A nanobody against excinuclease ABC subunit C

The target was subunit C of the bacterial excinuclease ABC, a DNA repair enzyme, possibly represented here by just one domain. The site was a largely helical surface bearing both hydrophobic and charged side chains.

The target sequence was: MQRSVNISQPEKSVSDNQRHPLLSDNDINTILVNGAQMSLSKLKRARSFNARIYYYAEIGVYLEVSLSRGAGITDATREQLQQIHKDATHIHMNANKRLALKS

The starting nanobody was: EVQLVESGGGVVQPGGSLRLSCAASGSVSSLRANAWYRQAPGKQRELVALIFNESFIYSADSVKGRFTISRVNAKDTVYLQMNSLRPEDTALYYCYMLQYTIYGSDKYWGQGTLVTVSS

Modelled complex:
């Protein structure tokens, strides 16, 4: 969660993209891939169902953005995000299998 | 089950503004992304803007600086503020929701609201 209390401080606003991952003019492909990779890492480390489904959803949203045309998003980026989403889906479904067996 | 209803479309002169609204009803989850798509005659539907949360907002290059997506979670309502409108923005605008559950995702579409930009 970011706040708008820090107006235009160069050292703070340049160093992270987690508050504004898609507002940069630079290389949308790098933003999408790095964002999805970070979400996948958080998904793998998540210790609660709510955290897992949140990061799974976040990866899904990165993929959804990548399907838009005319934004300079390359097919290579789409393929990379599809693979990241596939990996996330395996993690999500395996967690669901464990829940179904316990119930 | 979720239903999406768009409103706010109309006819406007170039340079004008419109605000589109999308009201969601039914079983709306807090874990969702909302978006606006548009389709001009003879063209493919394209993503215009998307919001997942306050830190995850996307706008297509063709509308950056002119269109702003926002969301009021208490009302389950999404807006598209459209400024500096151009004739090429003429299209049917659709509200879209991507909602997540333990079983995967569900996708919902509104029926569209027409925006016409002409003199």
């Amino acid at each position: 969660m970011q706040r708008s209390v820090n107006i235009s401080q160069p050292e703070k606003s340049v160093s992270d993209n987690q508050r504004h991952p898609l507002l940069s003019d630079n290389d949308i492909n790098t933003i999408l891939v790095n964002g999805a990779q970070m979400s996948l890492s958080k998904l793998k480390r998540a210790r609660s169902f709510n955290a897992r489904i949140y990061y799974y959803a976040e990866i899904g949203v990165y993929l959804e953005v990548s399907l838009s045309r005319g934004a300079g998003i390359t097919d290579a980026t789409r393929e990379q995000l599809q693979q990241i989403h596939k990996d996330a889906t395996h993690i999500h479904m395996n967690a669901n299998k464990r829940l179904a067996l316990k119930s | 089950e979720v239903q999406l209803v768009e409103s706010g479309g109309g006819v406007v002169q170039p340079g004008g503004s419109l605000r589109l609204s999308c009201a969601a009803s039914g079983s709306v989850s807090s874990l969702r992304a909302n978006a606006w798509y548009r389709q001009a005659p003879g063209k493919q539907r394209e993503l215009v803007a998307l919001i997942f949360n306050e830190s995850f907002i996307y706008s297509a290059d063709s509308v950056k600086g002119r269109f702003t997506i926002s969301r009021v979670n208490a009302k389950d309502t999404v807006y598209l503020q459209m400024n500096s409108l151009r004739p090429e923005d003429t299209a049917l605008y659709y509200c879209y929701m991507l909602q997540y559950t333990i079983y995967g995702s569900d996708k919902y579409w509104g029926q569209g609201t027409l925006v016409t930009v002409s003199s």

Structures and outcomes alike were computed rather than measured, so each gain or loss in binding reflects how a prediction model judged the interface. Residues were numbered sequentially along each chain, not by an antibody scheme. Every change was made to the nanobody, in the best design so far, the current lead.

In round one, swapping in glycine in place of Ser30, proline in place of Ala33 and isoleucine in place of Tyr58 left a far weaker predicted binder. The model could not place it reliably. Of the three original residues, only Tyr58, in CDR2, had made substantial contact, lying against target Val65 and hydrogen bonding to Ser68. Isoleucine offered neither ring nor hydroxyl, though glycine and proline could also have disturbed CDR1.

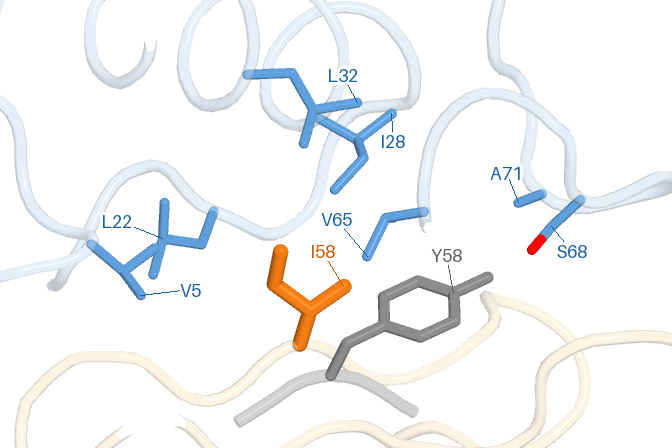
Isoleucine in place of Tyr58 near target Val65 and Ser68, with the old side chain gray, the new one orange and target residues blue. Throughout, dashed lines are the polar contacts of just the one model drawn; a bond that most other predictions lack is treated as absent in the text.

Round two put tryptophan in place of Leu31, lysine in place of Tyr100 and threonine in place of Ile102, and predicted affinity fell steeply, again without a dependable pose. Leu31 had rested on target Ile53, Tyr54 and Ala57, Tyr100 on Ala57, and Ile102 on Phe49. Extra bulk and charge may have suited this hydrophobic patch poorly.

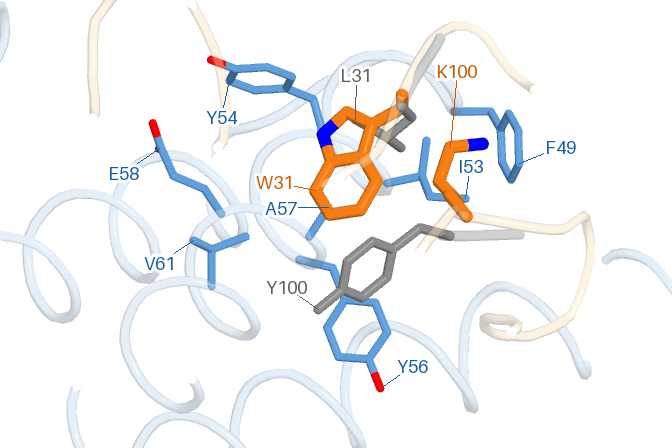
Tryptophan in place of Leu31 and lysine in place of Tyr100, overlaid on the earlier pose near target Ile53, Tyr54 and Ala57.

Round three brought arginine in place of Leu31, leucine in place of Phe52 and threonine in place of Tyr58, and the consequence for modelled complex formation was a large loss. No trustworthy pose emerged. Phe52 had spanned target Tyr54, Ala57, Glu58 and Val61, so removing both CDR2 rings probably sacrificed much buried surface.

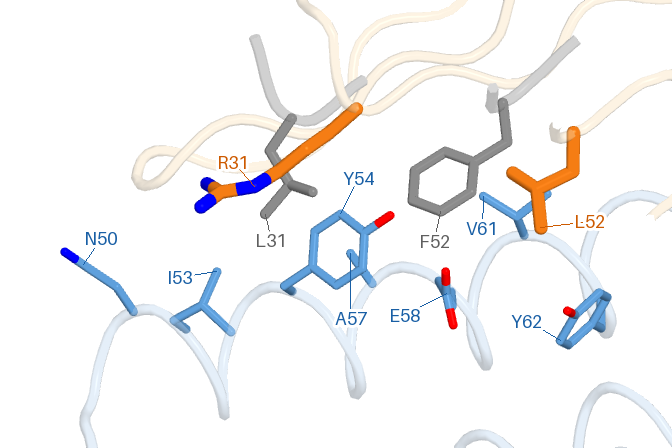
Leucine in place of Phe52 and arginine in place of Leu31, with target Tyr54, Ala57, Glu58 and Val61.

Round four evaluated asparagine in place of each of Tyr58, Tyr103 and Gly104, which badly hurt predicted binding and left the placement uncertain. The two CDR3 residues had only grazed the target, making the loss of Tyr58 against target Val65 a plausible cause, although replacing glycine can also strain a loop.

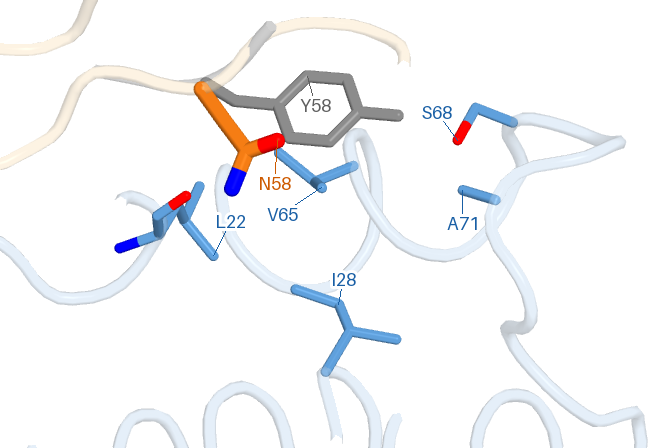
Asparagine in place of Tyr58, overlaid on the earlier pose near target Val65 and Ser68.

In round five, lysine in place of Leu31, alanine in place of Phe52 and arginine in place of Tyr96 seemed to hurt predicted binding. The pose shifted. Arg96 turned a hydrogen bond with target Glu64 into a salt bridge, but Lys31 kept only target Tyr54, Ala52 made no lasting contact, and framework Tyr37 lost its bond to Glu64. The new charge pair apparently could not repay those losses.

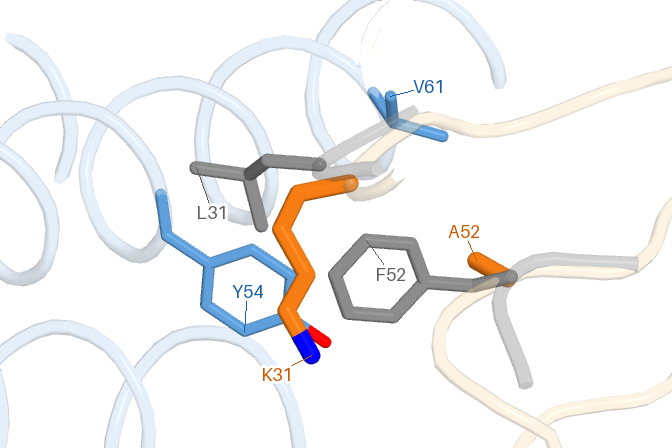
Lysine in place of Leu31 and alanine in place of Phe52 near target Tyr54 and Val61, with the old binder overlaid on the new pose.

In round six, introducing proline in place of Ala33, valine in place of Leu98 and alanine in place of Thr101 made the expected binding much weaker, with no reliable pose. All three originals had merely brushed the target, so contacts explained little. Proline, shared with round one, may have distorted the backbone.

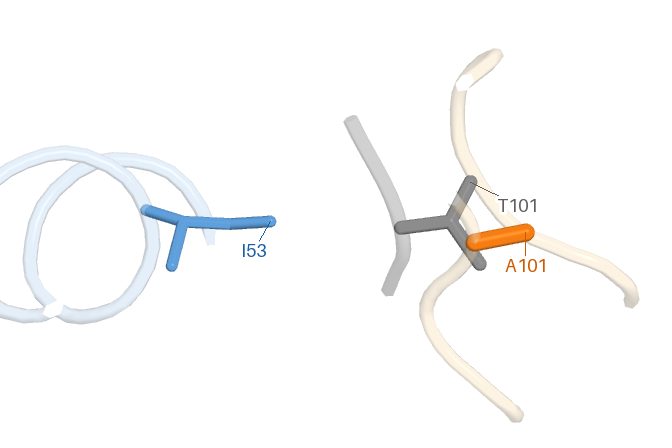
Alanine in place of Thr101, overlaid on the earlier pose beside target Ile53.

Round seven put aspartate in place of Ser55, histidine in place of Tyr96 and glutamate in place of Ile102, and predicted affinity rose. Asp55 formed a salt bridge with target Lys12, and the nanobody's Lys107 gained one with target Glu64. His96 preserved the hydrogen bond to Glu64. Glu102, like isoleucine, lay against target Phe49 and bonded through its backbone to His92 and Asn96. The added charge pairs may have supplied the gain, though no change was tested alone. This design became the current lead.

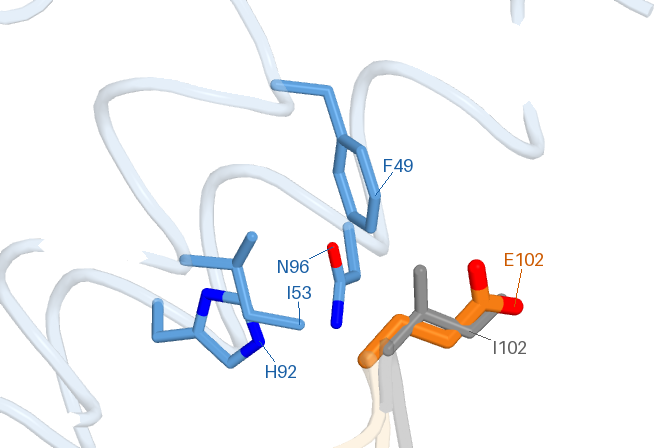
Glutamate in place of Ile102, with target Phe49, His92 and Asn96.

Round eight brought tyrosine in place of Ala33, phenylalanine in place of Leu98 and arginine in place of Tyr100, and the computed effect on the complex was a loss. Both new rings reached target Val61, but the nanobody sat differently, and position 100 moved from target Ala57 and Gly60 to Ile53 and Tyr54. The added bulk may have displaced the lead's fit.

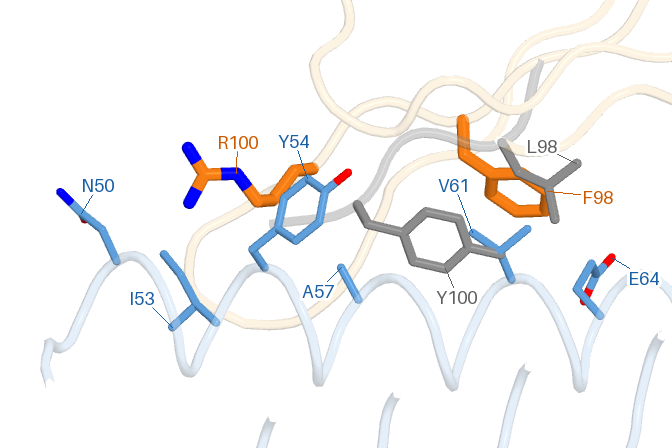
Arginine in place of Tyr100 and phenylalanine in place of Leu98 near target Ile53, Tyr54, Val61 and Glu64, with the old binder overlaid on the new pose.

Round nine assessed leucine in place of Ser29, valine in place of Leu31 and aspartate in place of Thr101, which harmed modelled binding. Previously peripheral, positions 29 and 101 now engaged target Val5 and formed a salt bridge with Arg3, respectively, while position 31 traded target Ile53 for Glu58. These contacts came with a different pose, apparently a poorer one.

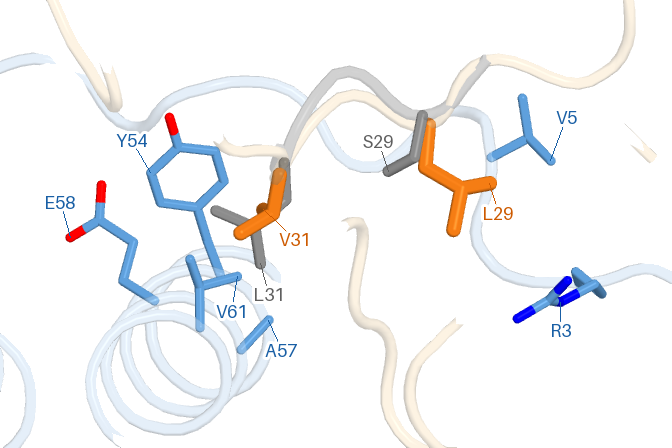
Valine in place of Leu31 and leucine in place of Ser29 near target Val5, Tyr54 and Ala57, with the old binder overlaid on the new pose.

In round ten, lysine in place of Phe56, methionine in place of Tyr58 and phenylalanine in place of Leu98 appeared to hurt predicted binding severely. Phe56 had covered target Glu58, Val61 and Tyr62, whereas lysine, in a rearranged complex, only hydrogen bonded to Tyr62. Met58 lost target Val65. Phe98 added contact with target Val61, seemingly too little to replace two CDR2 rings.

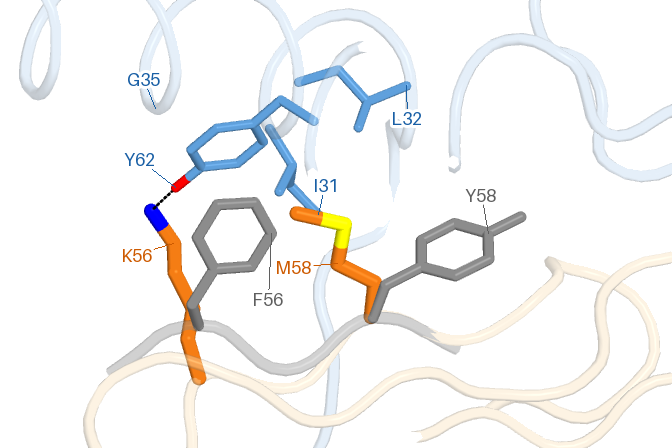
Methionine in place of Tyr58 and lysine in place of Phe56 near target Leu32 and Tyr62, with the old binder overlaid on the new pose.

In round eleven, swapping in valine in place of Leu31, phenylalanine in place of Tyr58 and arginine in place of Leu98 gave a stronger predicted binder. Phe58 lay against target Val65 and Ser68, suggesting that the hydroxyl was dispensable. Arg98 formed a salt bridge with target Glu64, where leucine had only nestled against it, and Val31 kept just target Ile53. As the pose shifted, the salt bridges from the nanobody's Asp55 and Lys107 disappeared, as did a hydrogen bond from its Gln44. Meanwhile its Asp61 reached target Ala71, Tyr100 reached Ile53, and the Thr101 backbone bonded to His92. The credit could not be divided, and all three changes went forward in the current lead.

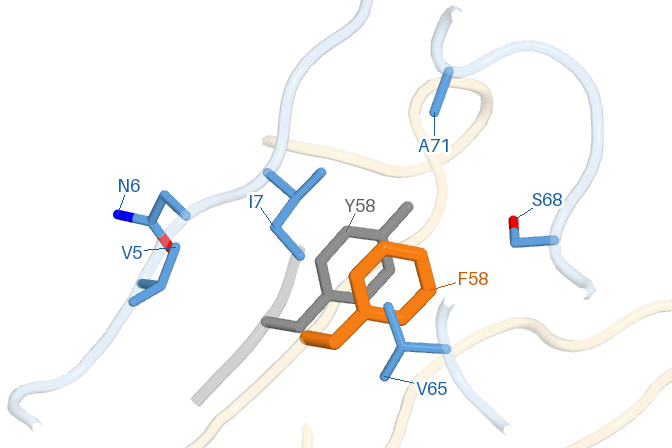
Phenylalanine in place of Tyr58, with target Val65, Ser68 and Ala71.

Round twelve put leucine in place of Val31, histidine in place of Asp55 and valine in place of Phe58, and computed affinity dropped sharply. Leu31 regained target Tyr54 and Ala57, and position 55 stayed marginal. Val58 held target Val65 but lost Ser68, and the nanobody's Asp61 slipped off target Ala71. Since earlier leads had carried Leu31, the missing ring was the likelier cause.

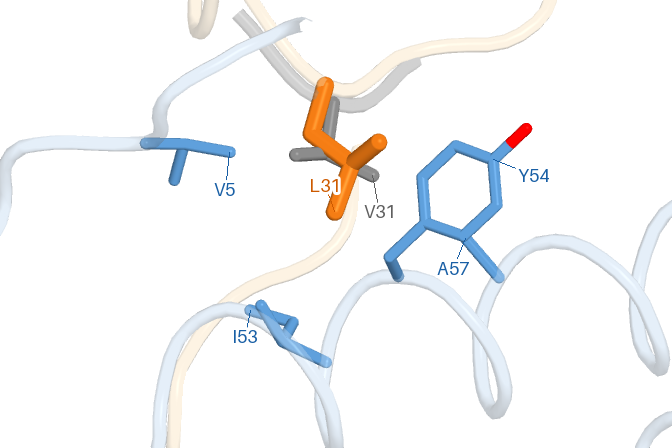
Leucine in place of Val31 near target Ile53, Tyr54 and Ala57, with the old binder overlaid on the new pose.

Round thirteen brought glutamine in place of Ala35, aspartate in place of Glu54 and leucine in place of Phe58, and the predicted result for the complex was a heavy loss. Positions 35 and 54 made little or no contact before or after. Leu58 retained target Val65 but not Ser68, and the nanobody's Leu50 left target Glu64. Hydrophobicity alone seemed insufficient at position 58.

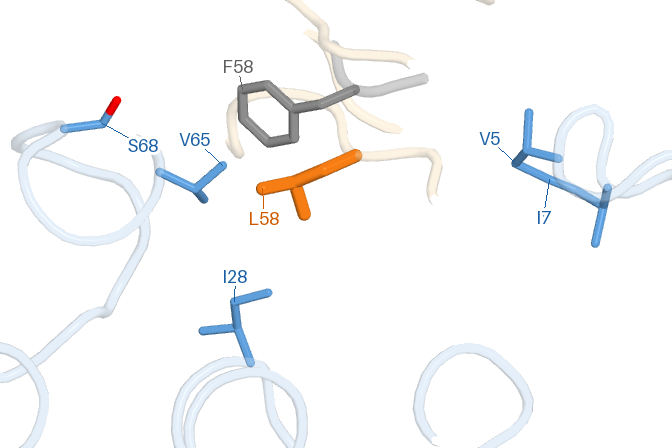
Leucine in place of Phe58, with target Val65 and Ser68.

Round fourteen examined glutamine in place of Thr101, asparagine in place of Glu102 and threonine in place of Gly104, which greatly hurt expected binding. In a different pose, this stretch of CDR3 gave up target Phe49 and its backbone bonds to His92 and Asn96, and Gln101 bonded to the backbone of target Val5 instead. The loop may have needed glycine's flexibility, but that was not isolated.

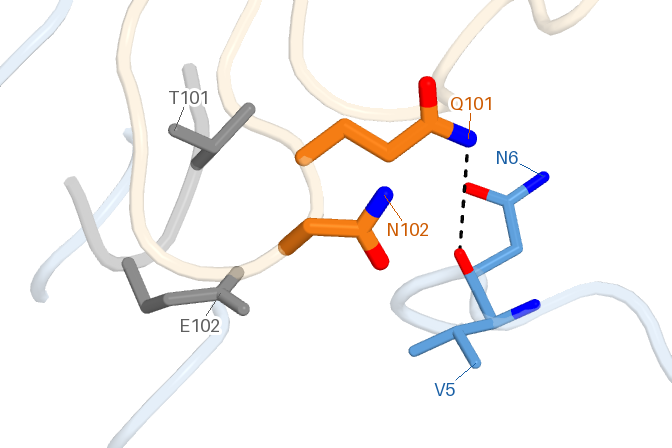
Asparagine in place of Glu102 and glutamine in place of Thr101 near target Val5 and Asn6, with the old binder overlaid on the new pose.

In round fifteen, histidine in place of Leu50, tryptophan in place of Ser59 and methionine in place of Tyr103 seemed to weaken modelled binding. Position 50 kept target Val61 but exchanged Glu64 for Val65, while the other two only skimmed the surface. The nanobody's Phe58 left target Ser68 for Leu32, and its Asp61 lost target Ala71, suggesting that CDR2 had been nudged from its seat.

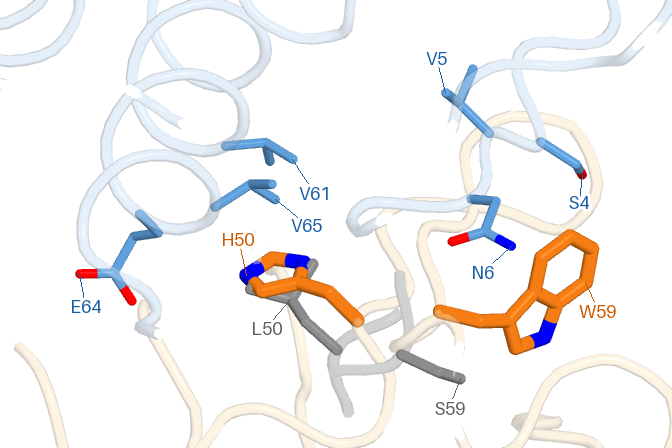
Histidine in place of Leu50 and tryptophan in place of Ser59, with target Val5, Val61, Glu64 and Val65.

In round sixteen, introducing leucine in place of Thr101, tryptophan in place of Glu102 and lysine in place of Tyr103 left a weaker predicted binder. The backbone bonds survived, Trp102 kept target Phe49 and added contacts with His92 and Asn96, and position 103 remained peripheral. The nanobody's Tyr100 lost target Ile53 as the pose shifted, but the contacts did not clearly explain the decline.

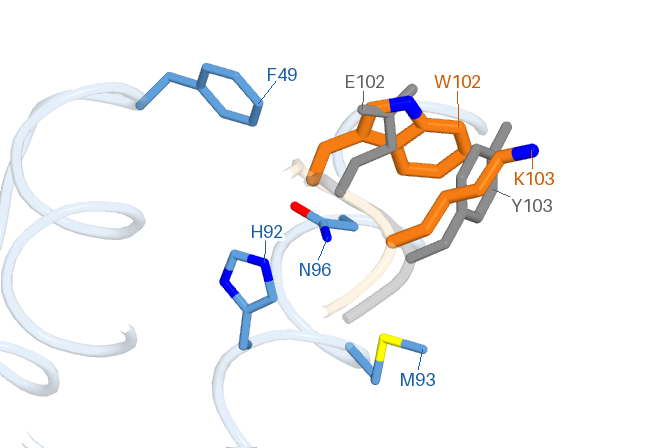
Tryptophan in place of Glu102 and lysine in place of Tyr103, with target Phe49, His92, Met93 and Asn96.

The best design overall came from round eleven, carrying Val31, Asp55, Phe58, His96, Arg98 and Glu102. Its interface was modelled with confidence, and its predicted binding was far better than that of the starting nanobody.

Its sequence was: EVQLVESGGGVVQPGGSLRLSCAASGSVSSVRANAWYRQAPGKQRELVALIFNEDFIFSADSVKGRFTISRVNAKDTVYLQMNSLRPEDTALYYCHMRQYTEYGSDKYWGQGTLVTVSS

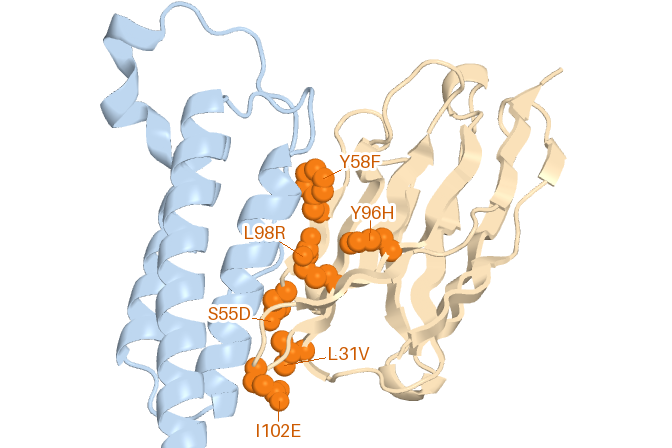
The whole final complex, with the target pale blue, the nanobody pale orange and side chains differing from the start as orange spheres.

Taken together, the predictions favored an aromatic CDR2, with Phe52 and Phe56 covering the target helix from Tyr54 to Tyr62 and phenylalanine or tyrosine at position 58 over target Val65 and Ser68. Every design without a ring at 58 fared far worse, although other changes always came along. Around that core, they favored compact hydrophobic residues at nanobody positions 31 and 50, Asn53 bonding to target Tyr54, and Tyr100 against target Ile53, Tyr56 and Ala57. Target Glu64 was best served by polar partners, Tyr37 and Arg98, and target His92 and Asn96 by the backbone of positions 101 and 102, with isoleucine or glutamate at 102 resting on target Phe49. The predictions argued against stripping the CDR2 rings, putting proline at 33 or positive charge at 31 or 100, replacing Gly104, and adding contacts at the expense of the established pose.